Walk-through of a computed nanobody design against thioredoxin

An exposed isoleucine, flanked by a tyrosine on each side along a helix, sits at the heart of this binding site on bacterial thioredoxin. It offers a greasy patch with aromatic edges, and a glutamate and a lysine nearby add charge. The binder is a nanobody, whose three variable loops (CDR1, CDR2 and CDR3) do most of the touching. Every structure and every outcome described here is a model's prediction; nothing has been measured at the bench.

Target sequence: MKNVNLKEFQEELKQNELVLVDFYADWCGPCRMLAPVIQQVAAETQGKVKVLKVDVERERELAYIYNIASIPTLILFKNGKVVSEILGFRPKNVIINLIDQHA
Starting binder sequence: QVQLVESGGGLVRPGGSLRLSCAASGSTSGILAMGWYRQAPGKQRELVARIFRGGRILYADSVKGRFTISRDNAKNAVYLQMNSLKPEDTAVYYCNAYSDSEGFSEYWGQGTQVTVSS

Modelled complex:
């Protein structure tokens, strides 16, 4: 999994059909609980979905572009467009099912 | 396919004001944000101000309180009111847009020169 700035985010959306982005902050307890779940999702979807992380404290433009109002927020992109959004902590199977609906 | 056209640059004395305009045309429905960057000779291009579809605004620290970004959604235009101009503001100013019409894309205008000189 890769922490990205705006330029890297643009490049990854161009190179990958499906991209899952974890919008988080270090001070966010639920974000820390989600981190191992996201690692499992990345491992199980390797080669299908590119999994990225965005620190909303460092990347304010990205947070504003996608109207991030709470964290953690997961956004699934297909061909550079938002196709789904998950707010708050969710278990792995919920996230995997959502990915499969758009694969 | 977004085209951006800037206008309003020029020469002004320190303490003066200028208003830059940028009009977007083409596939404008997917625009997520519009803004201004500037590049002085020998320096990297830097963000000056950006206004987001959701209404939030970012300013560079060096221009806060002096510059104001605004938009006209009906005209797909953004404006940069630059007050209390300093020689350090001398640069080429570029309009910039992010859009999701054909994937996440970034578009640039041709630039307009702003020169602040005594």
């Amino acid at each position: 999994m890769k922490n990205v700035n705006l330029k890297e985010f643009q490049e990854e959306l161009k190179q990958n059909e499906l991209v899952l982005v974890d919008f988080y902050a270090d001070w966010c307890g639920p974000c820390r609980m989600l981190a191992p779940v996201i690692q499992q999702v990345a491992a199980e979807t390797q080669g299908k979905v590119k999994v990225l992380k965005v620190d909303v404290e460092r990347e304010r433009e990205l947070a504003y572009i996608y109207n991030i109002a709470s964290i953690p927020t997961l956004i699934l992109f297909k061909n550079g467009k938002v196709v789904s959004e998950i707010l708050g902590f969710r278990p792995k199977n919920v996230i995997i099912n959502l990915i499969d609906q758009h694969a | 396919q977004v085209q951006l056209v800037e206008s309003g640059g020029g020469l002004v004395r320190p303490g003066g004001s200028l208003r830059l305009s940028c009009a977007a045309s083409g596939s404008t429905s997917g625009i997520l944000a519009m803004g201004w960057y500037r590049q002085a000779p020998g320096k990297q291009r830097e963000l000056v101000a950006r206004i987001f579809r959701g209404g939030r605004i970012l300013y560079a620290d060096s221009v806060k309180g002096r510059f104001t970004i605004s938009r006209d959604n009906a005209k797909n235009a953004v404006y940069l009111q630059m007050n209390s101009l300093k020689p350090e503001d001398t640069a080429v100013y570029y309009c910039n847009a992010y859009s999701d019409s054909e994937g996440f894309s970034e578009y640039w205008g041709q630039g307009t020169q702003v020169t602040v000189s005594s």

Residues are numbered sequentially along each chain, not by an antibody scheme. The isoleucine is the target's I65, between Y64 and Y66. In the starting design, the binder's L32 (CDR1), F52 (CDR2), Y98 and F104 (both CDR3) all pack against it. Beside them, R50 (CDR2) forms a salt bridge with the target's E61, while R56 and L58 (CDR2) lie against Y64. Each variant below is built on the incumbent, the best design so far, and replaces it only if it ranks better.

The first variant carries L32R + F52Y, in CDR1 and CDR2. It is inferior by the score, and the incumbent stays. R32 still packs on I65 and also reaches Y66, while Y52 keeps its predecessor's contacts and adds a hydrogen bond to E61. Elsewhere, L58 loses E61 and F104 loses L13. The contacts alone do not settle the matter; one plausible cost is placing a charged arginine against the greasy I65.

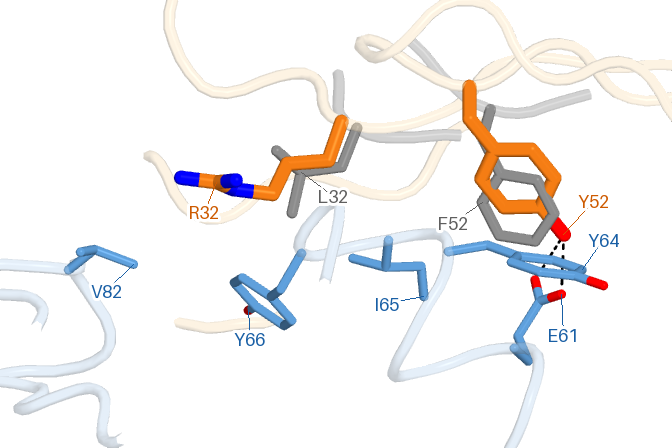
Close-up of L32R and F52Y, with the old side chains in gray, the new ones in orange and the target's E61, Y64, I65, Y66 and V82 in blue. Each close-up shows one of several predicted models, with close polar atoms joined by dashes; the text goes by what most predictions agree on, which may be fewer bonds.

Next come F52T + R53S in CDR2 and D100G in CDR3. This variant is far inferior by the score and is set aside. The model finds no reliable placement for it, so there are no new contacts to read. In the incumbent, F52 packs on E61, Y64 and I65, R53 has no steady contact, and D100 only grazes G80 and K81. Threonine is small and has no aromatic ring, so the loss of F52 is a likely contributor, though the three changes are not separated.

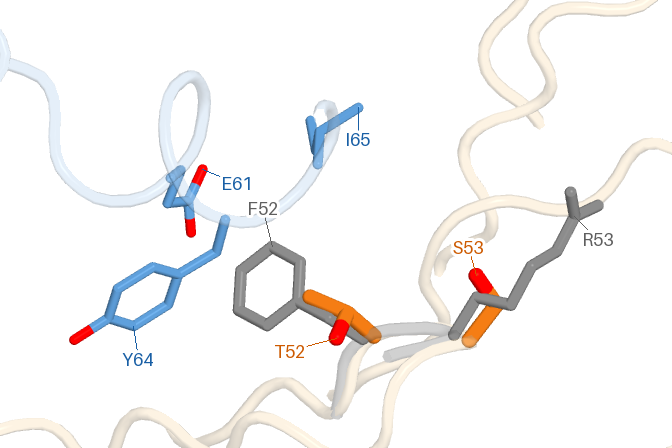
Close-up of F52T and R53S, the variant laid onto the earlier design's pose, with the target's E61, Y64 and I65 drawn.

The following variant pairs R56Q in CDR2 with F104L in CDR3. It is superior by the score and becomes the incumbent. Q56 still packs on Y64 and gains a hydrogen bond to N67. L104 keeps F9, Q10 and I65, gives up L13 and Y66, and gains a hydrogen bond from its backbone to Q10. Nearby, the binder's D100 now forms a salt bridge with K81. The added polar links may account for the gain, but the two substitutions share the credit.

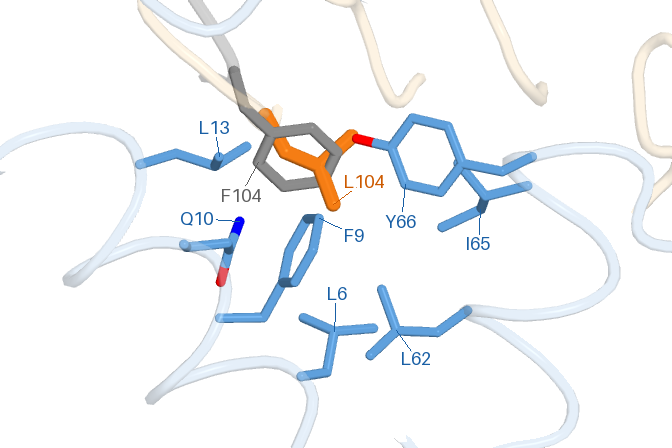
Close-up of F104L, with the target's L6, F9, Q10, L13, L62, I65 and Y66 drawn.

On that design, G54A in CDR2 is combined with E102D + G103Y in CDR3. The variant is predicted to stabilize the complex further, and it is the new incumbent. A54 now packs on N67, where glycine made only marginal contact. D102 loses a faint contact with K14, and D100 loses its salt bridge with K81. The largest change in contacts is at Y103, which packs on L13, K14, N79 and G80, where G103 had almost nothing to offer. A broad aromatic side chain filling that space is a reasonable explanation, though not an isolated one.

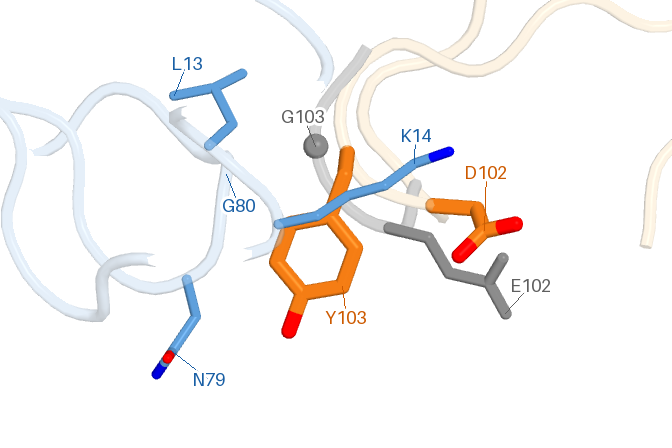
Close-up of E102D and G103Y, with the target's L13, K14, N79 and G80 drawn.

F52W + Y103N changes one aromatic residue in CDR2 and another in CDR3. The variant is predicted to destabilize the complex strongly, so the incumbent holds. No trustworthy pose emerges, and the contacts of W52 and N103 remain unknown. Asparagine is smaller than tyrosine and lacks its ring, so it probably cannot replace the packing on L13, K14, N79 and G80. Whether W52 also hurts cannot be told.

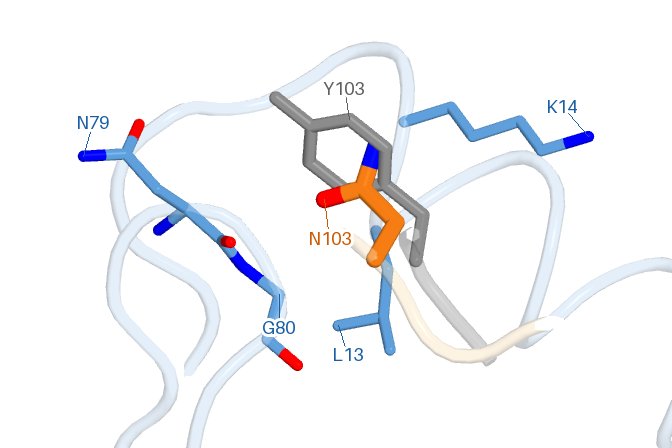
Close-up of Y103N, with the target's L13, K14, N79 and G80 drawn.

Three CDR3 substitutions come together in Y98F + Y103D + S105W. By the score this variant is far inferior, and it is not carried forward. Again the model commits to no clear placement. In the incumbent, Y98 packs on L6 and I65, and S105 is only near Q10. Aspartate could attract the positive K14, but it has no ring to supply Y103's packing, which may be part of the loss.

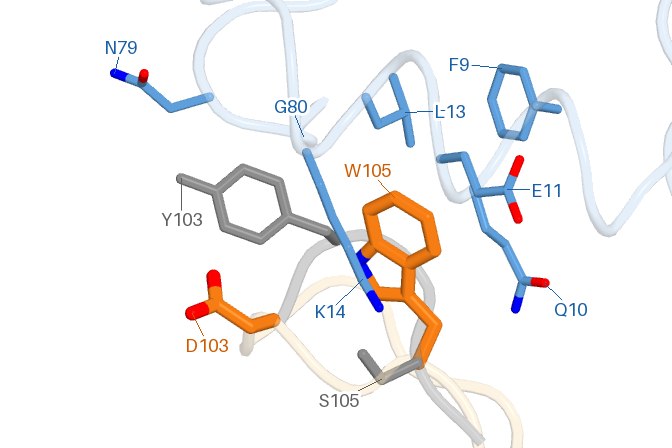
Close-up of Y103D and S105W, the variant laid onto the earlier design's pose, with the target's F9, Q10, E11, L13, K14, N79 and G80 drawn.

L104T + S105N alters two neighbors in CDR3. The result is far inferior by the score; the incumbent remains. Here the pose can be read. T104 loses F9, Q10, I65 and Y66, along with the backbone hydrogen bond to Q10, and is left with a passing contact to K14. N105 does gain packing on Q10, and Y98 gains a hydrogen bond to Y66, but Y103 loses L13 and G80. Threonine is smaller and more polar than leucine, which probably suits the greasy pocket poorly.

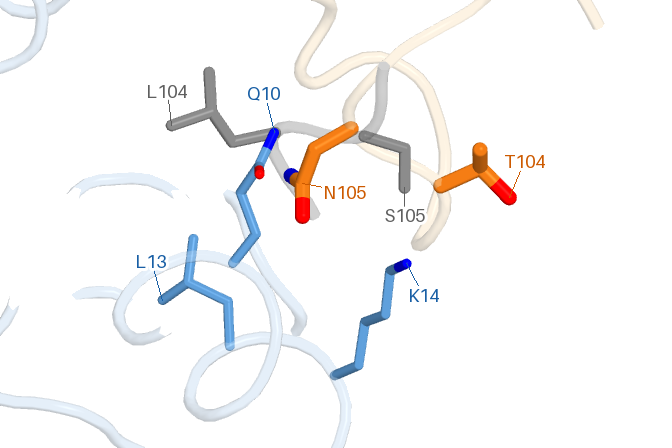
Close-up of L104T and S105N, the old binder laid onto the new pose, with the target's Q10, L13 and K14 drawn.

R50H in CDR2 is joined with L104Q in CDR3. The pair is predicted to destabilize the complex by a wide margin, and the incumbent is kept. The interface is not resolved with any confidence. What is at stake is R50's salt bridge with E61 and L104's packing on F9, Q10, I65 and Y66. Glutamine's polar end is a likely poor match for that largely hydrophobic surface, but histidine may matter too.

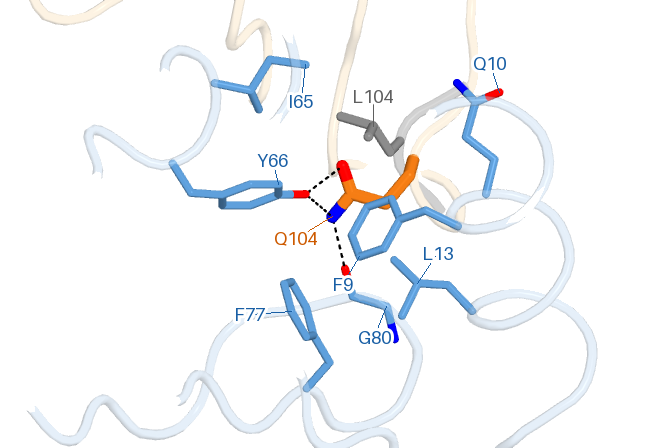
Close-up of L104Q, with the target's F9, Q10, L13, I65, Y66, F77 and G80 drawn.

F52T + Y103G + L104F spans CDR2 and CDR3, and its last substitution restores the starting residue at 104. It is far inferior by the score and goes no further. With no dependable pose, its contacts cannot be compared. Two aromatic side chains are exchanged for small ones, so lost packing surface is the simplest inference. The separate effect of F104 stays hidden.

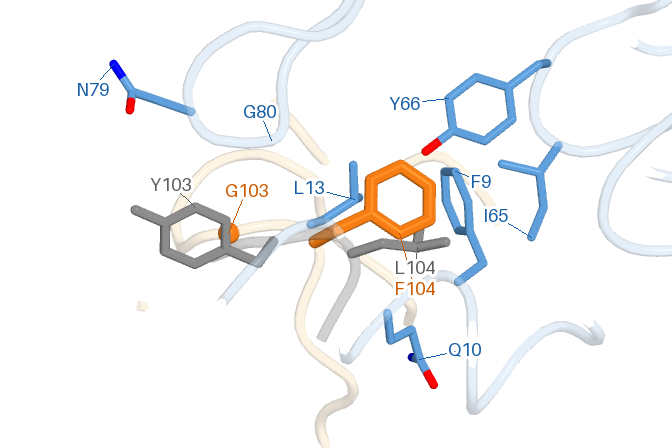
Close-up of Y103G and L104F, the variant laid onto the earlier design's pose, with the target's F9, Q10, L13, I65, Y66, N79 and G80 drawn.

L32F + Y103W enlarges one side chain in CDR1 and one in CDR3. The variant ranks far below the incumbent, which stays in place. F32 retains I65 and Y66. W103 holds L13 and K14, with a side-chain hydrogen bond to the backbone of L13, but loses N79 and G80. Further away, R50 loses its salt bridge with E61, and F52 trades E61 and Y64 for N67. The added bulk may disturb the fit, though which substitution is responsible is unclear.

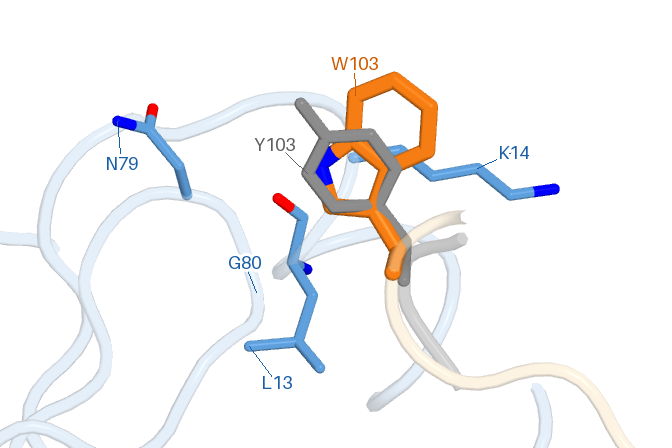
Close-up of Y103W, with the target's L13, K14, N79 and G80 drawn.

R50F in CDR2 is tested with E106L at the end of CDR3. This variant is inferior by the score, and the incumbent is unchanged. F50 has no steady contact, so both the packing on E61 and the salt bridge are gone. L106 comes only marginally close to Q10, and a new hydrogen bond from Y98 to E61 does not make up the difference. An uncharged phenylalanine cannot pair with the negative E61, which likely explains at least part of the drop.

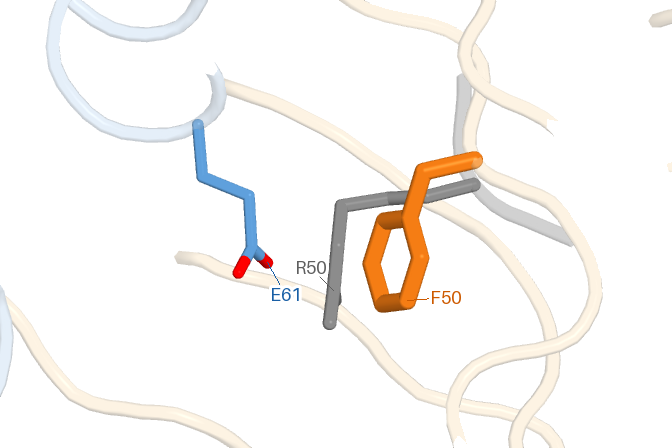
Close-up of R50F, with the target's E61 drawn.

Y103N + L104M + S105D rewrites three consecutive CDR3 positions. It is predicted to destabilize the complex severely and is dropped. M104 actually keeps all of L104's contacts and adds L6, so its own contacts do not explain the result. N103 keeps L13 and K14 but loses N79 and G80, D105 only skims K14, and Y98 lets go of I65. The loss of tyrosine's ring at 103 is a plausible contributor.

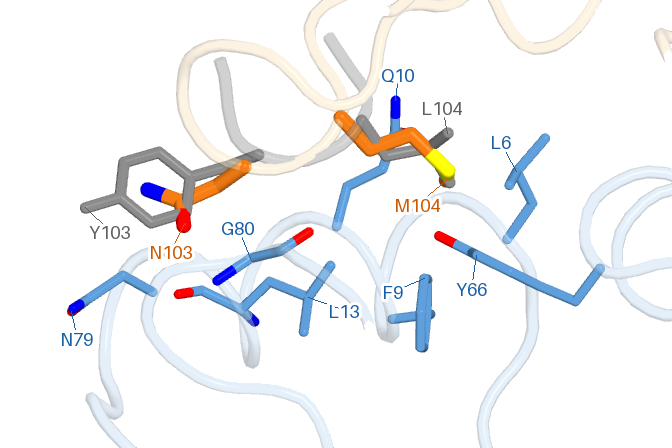
Close-up of Y103N and L104M, with the target's L6, F9, Q10, L13, Y66, N79 and G80 drawn.

F52L + L58M stays within CDR2 and swaps hydrophobic residues for others. Even so, it is far inferior by the score, and the incumbent survives. L52 keeps Y64 but loses E61 and I65, whereas M58 still packs on Y64. The neighborhood shifts: R50 now touches Y64, A54 loses N67, and L104 loses Q10. Leucine is smaller than phenylalanine and not aromatic, so it may cover too little of this surface.

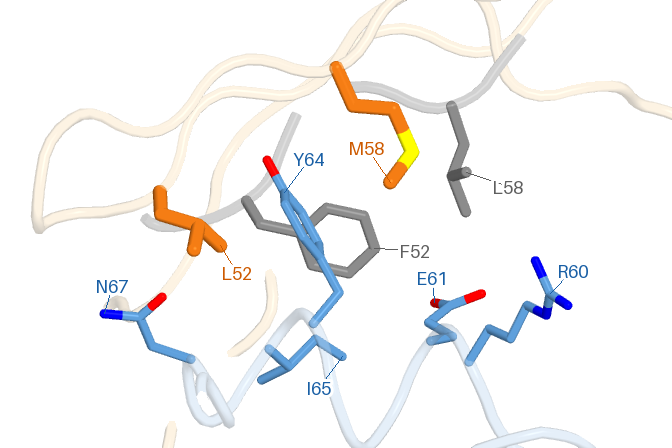
Close-up of F52L and L58M, with the target's R60, E61, Y64, I65 and N67 drawn.

L104K + S105A returns to the tip of CDR3's greasy contact. The variant is far inferior by the score, and nothing is carried forward. The prediction gives no firm position for the binder. Lysine would bring a positive charge to a place where leucine packs on F9, I65 and Y66, and that mismatch is the likeliest problem. S105 has little contact to lose.

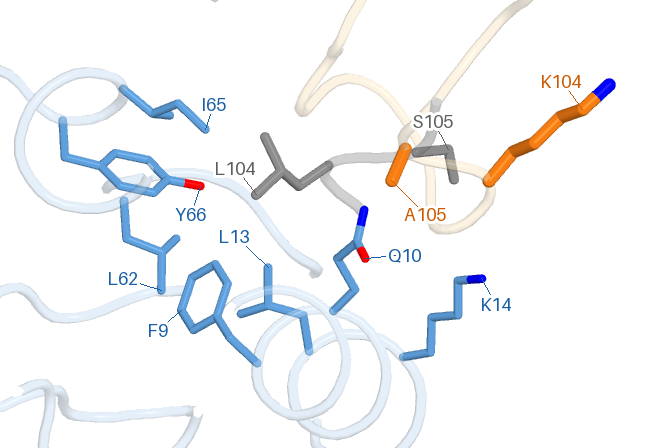
Close-up of L104K and S105A, the variant laid onto the earlier design's pose, with the target's F9, Q10, L13, K14, L62, I65 and Y66 drawn.

D100N + Y103S makes two polar substitutions in CDR3. It is inferior by the score, so the incumbent continues. S103 merely brushes Q10, L13, K14 and G80, and N100 stays only loosely near K81. The backbone of S101 gains a hydrogen bond to K81, but L32 and L104 both lose Y66. Serine is probably too small to replace tyrosine's packing.

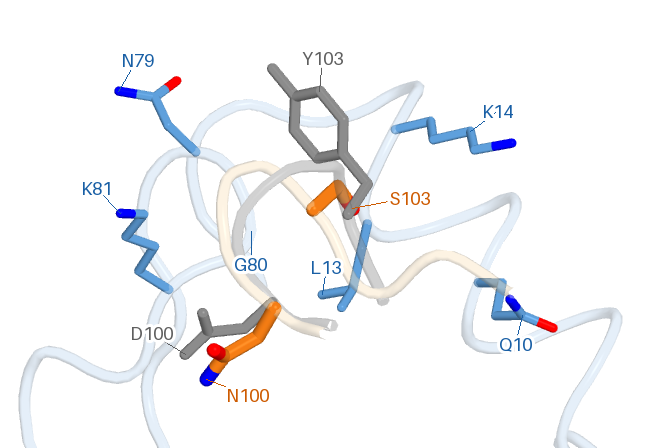
Close-up of D100N and Y103S, with the target's Q10, L13, K14, N79, G80 and K81 drawn.

R50H + Y103E changes the charge balance in CDR2 and CDR3. It is predicted to destabilize the complex strongly, and the incumbent is retained. H50 makes a hydrogen bond to E61 in place of the salt bridge, and the binder's Y37 adds another. E103 keeps L13 and K14 but loses N79 and G80. Glutamate's charge could suit K14, yet without an aromatic ring it probably covers less of the surface.

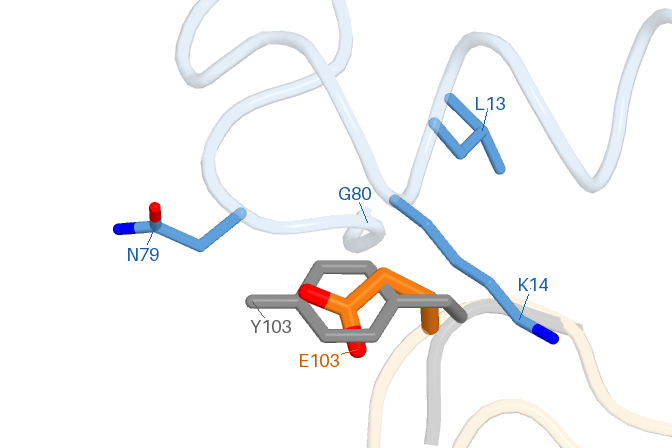
Close-up of Y103E, with the target's L13, K14, N79 and G80 drawn.

The overall best is therefore the variant that introduced G54A + E102D + G103Y on top of R56Q + F104L. By the score it is far superior to the starting design, and its modelled interface is confident.

Final binder sequence: QVQLVESGGGLVRPGGSLRLSCAASGSTSGILAMGWYRQAPGKQRELVARIFRAGQILYADSVKGRFTISRDNAKNAVYLQMNSLKPEDTAVYYCNAYSDSDYLSEYWGQGTQVTVSS

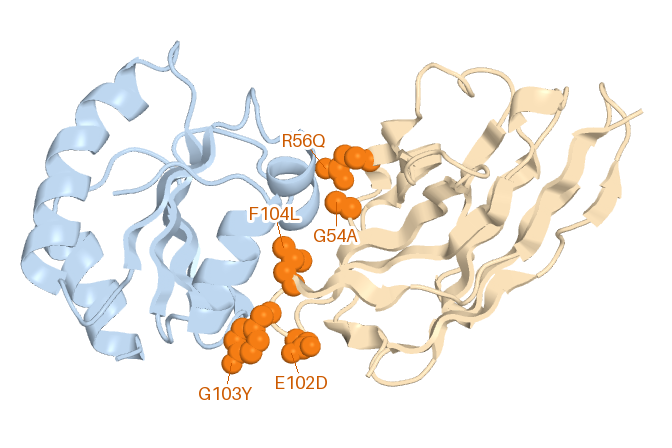
The whole final complex, with the target in pale blue, the binder in pale orange and the side chains that differ from the start shown as orange spheres.

What does this target want from a binder? The predictions favor a hydrophobic core around I65, built from L32, F52, Y98 and L104. At 52 they favor phenylalanine: tyrosine, threonine, tryptophan and leucine all appear in losing variants, though always with other changes. At 104 they favor leucine, with its backbone hydrogen bond to Q10. Polar or charged replacements there accompany large losses, and methionine loses in company despite good contacts.

At 103 the predictions favor tyrosine, which spans L13, K14, N79 and G80. Small, acidic and even tryptophan replacements all lose, again never alone. At 50 they favor arginine, whose positive charge answers E61; histidine and phenylalanine both appear in losing pairs. Around the edge, Q56 and A54 add contacts with N67, and L58 supports Y64, but their separate value is untested.

The things to avoid, then, are charge against I65, small side chains where F52 and Y103 pack, and the loss of the positive partner for E61. Extra contacts are no guarantee either: several losing variants gain a hydrogen bond while the packing around it gives way.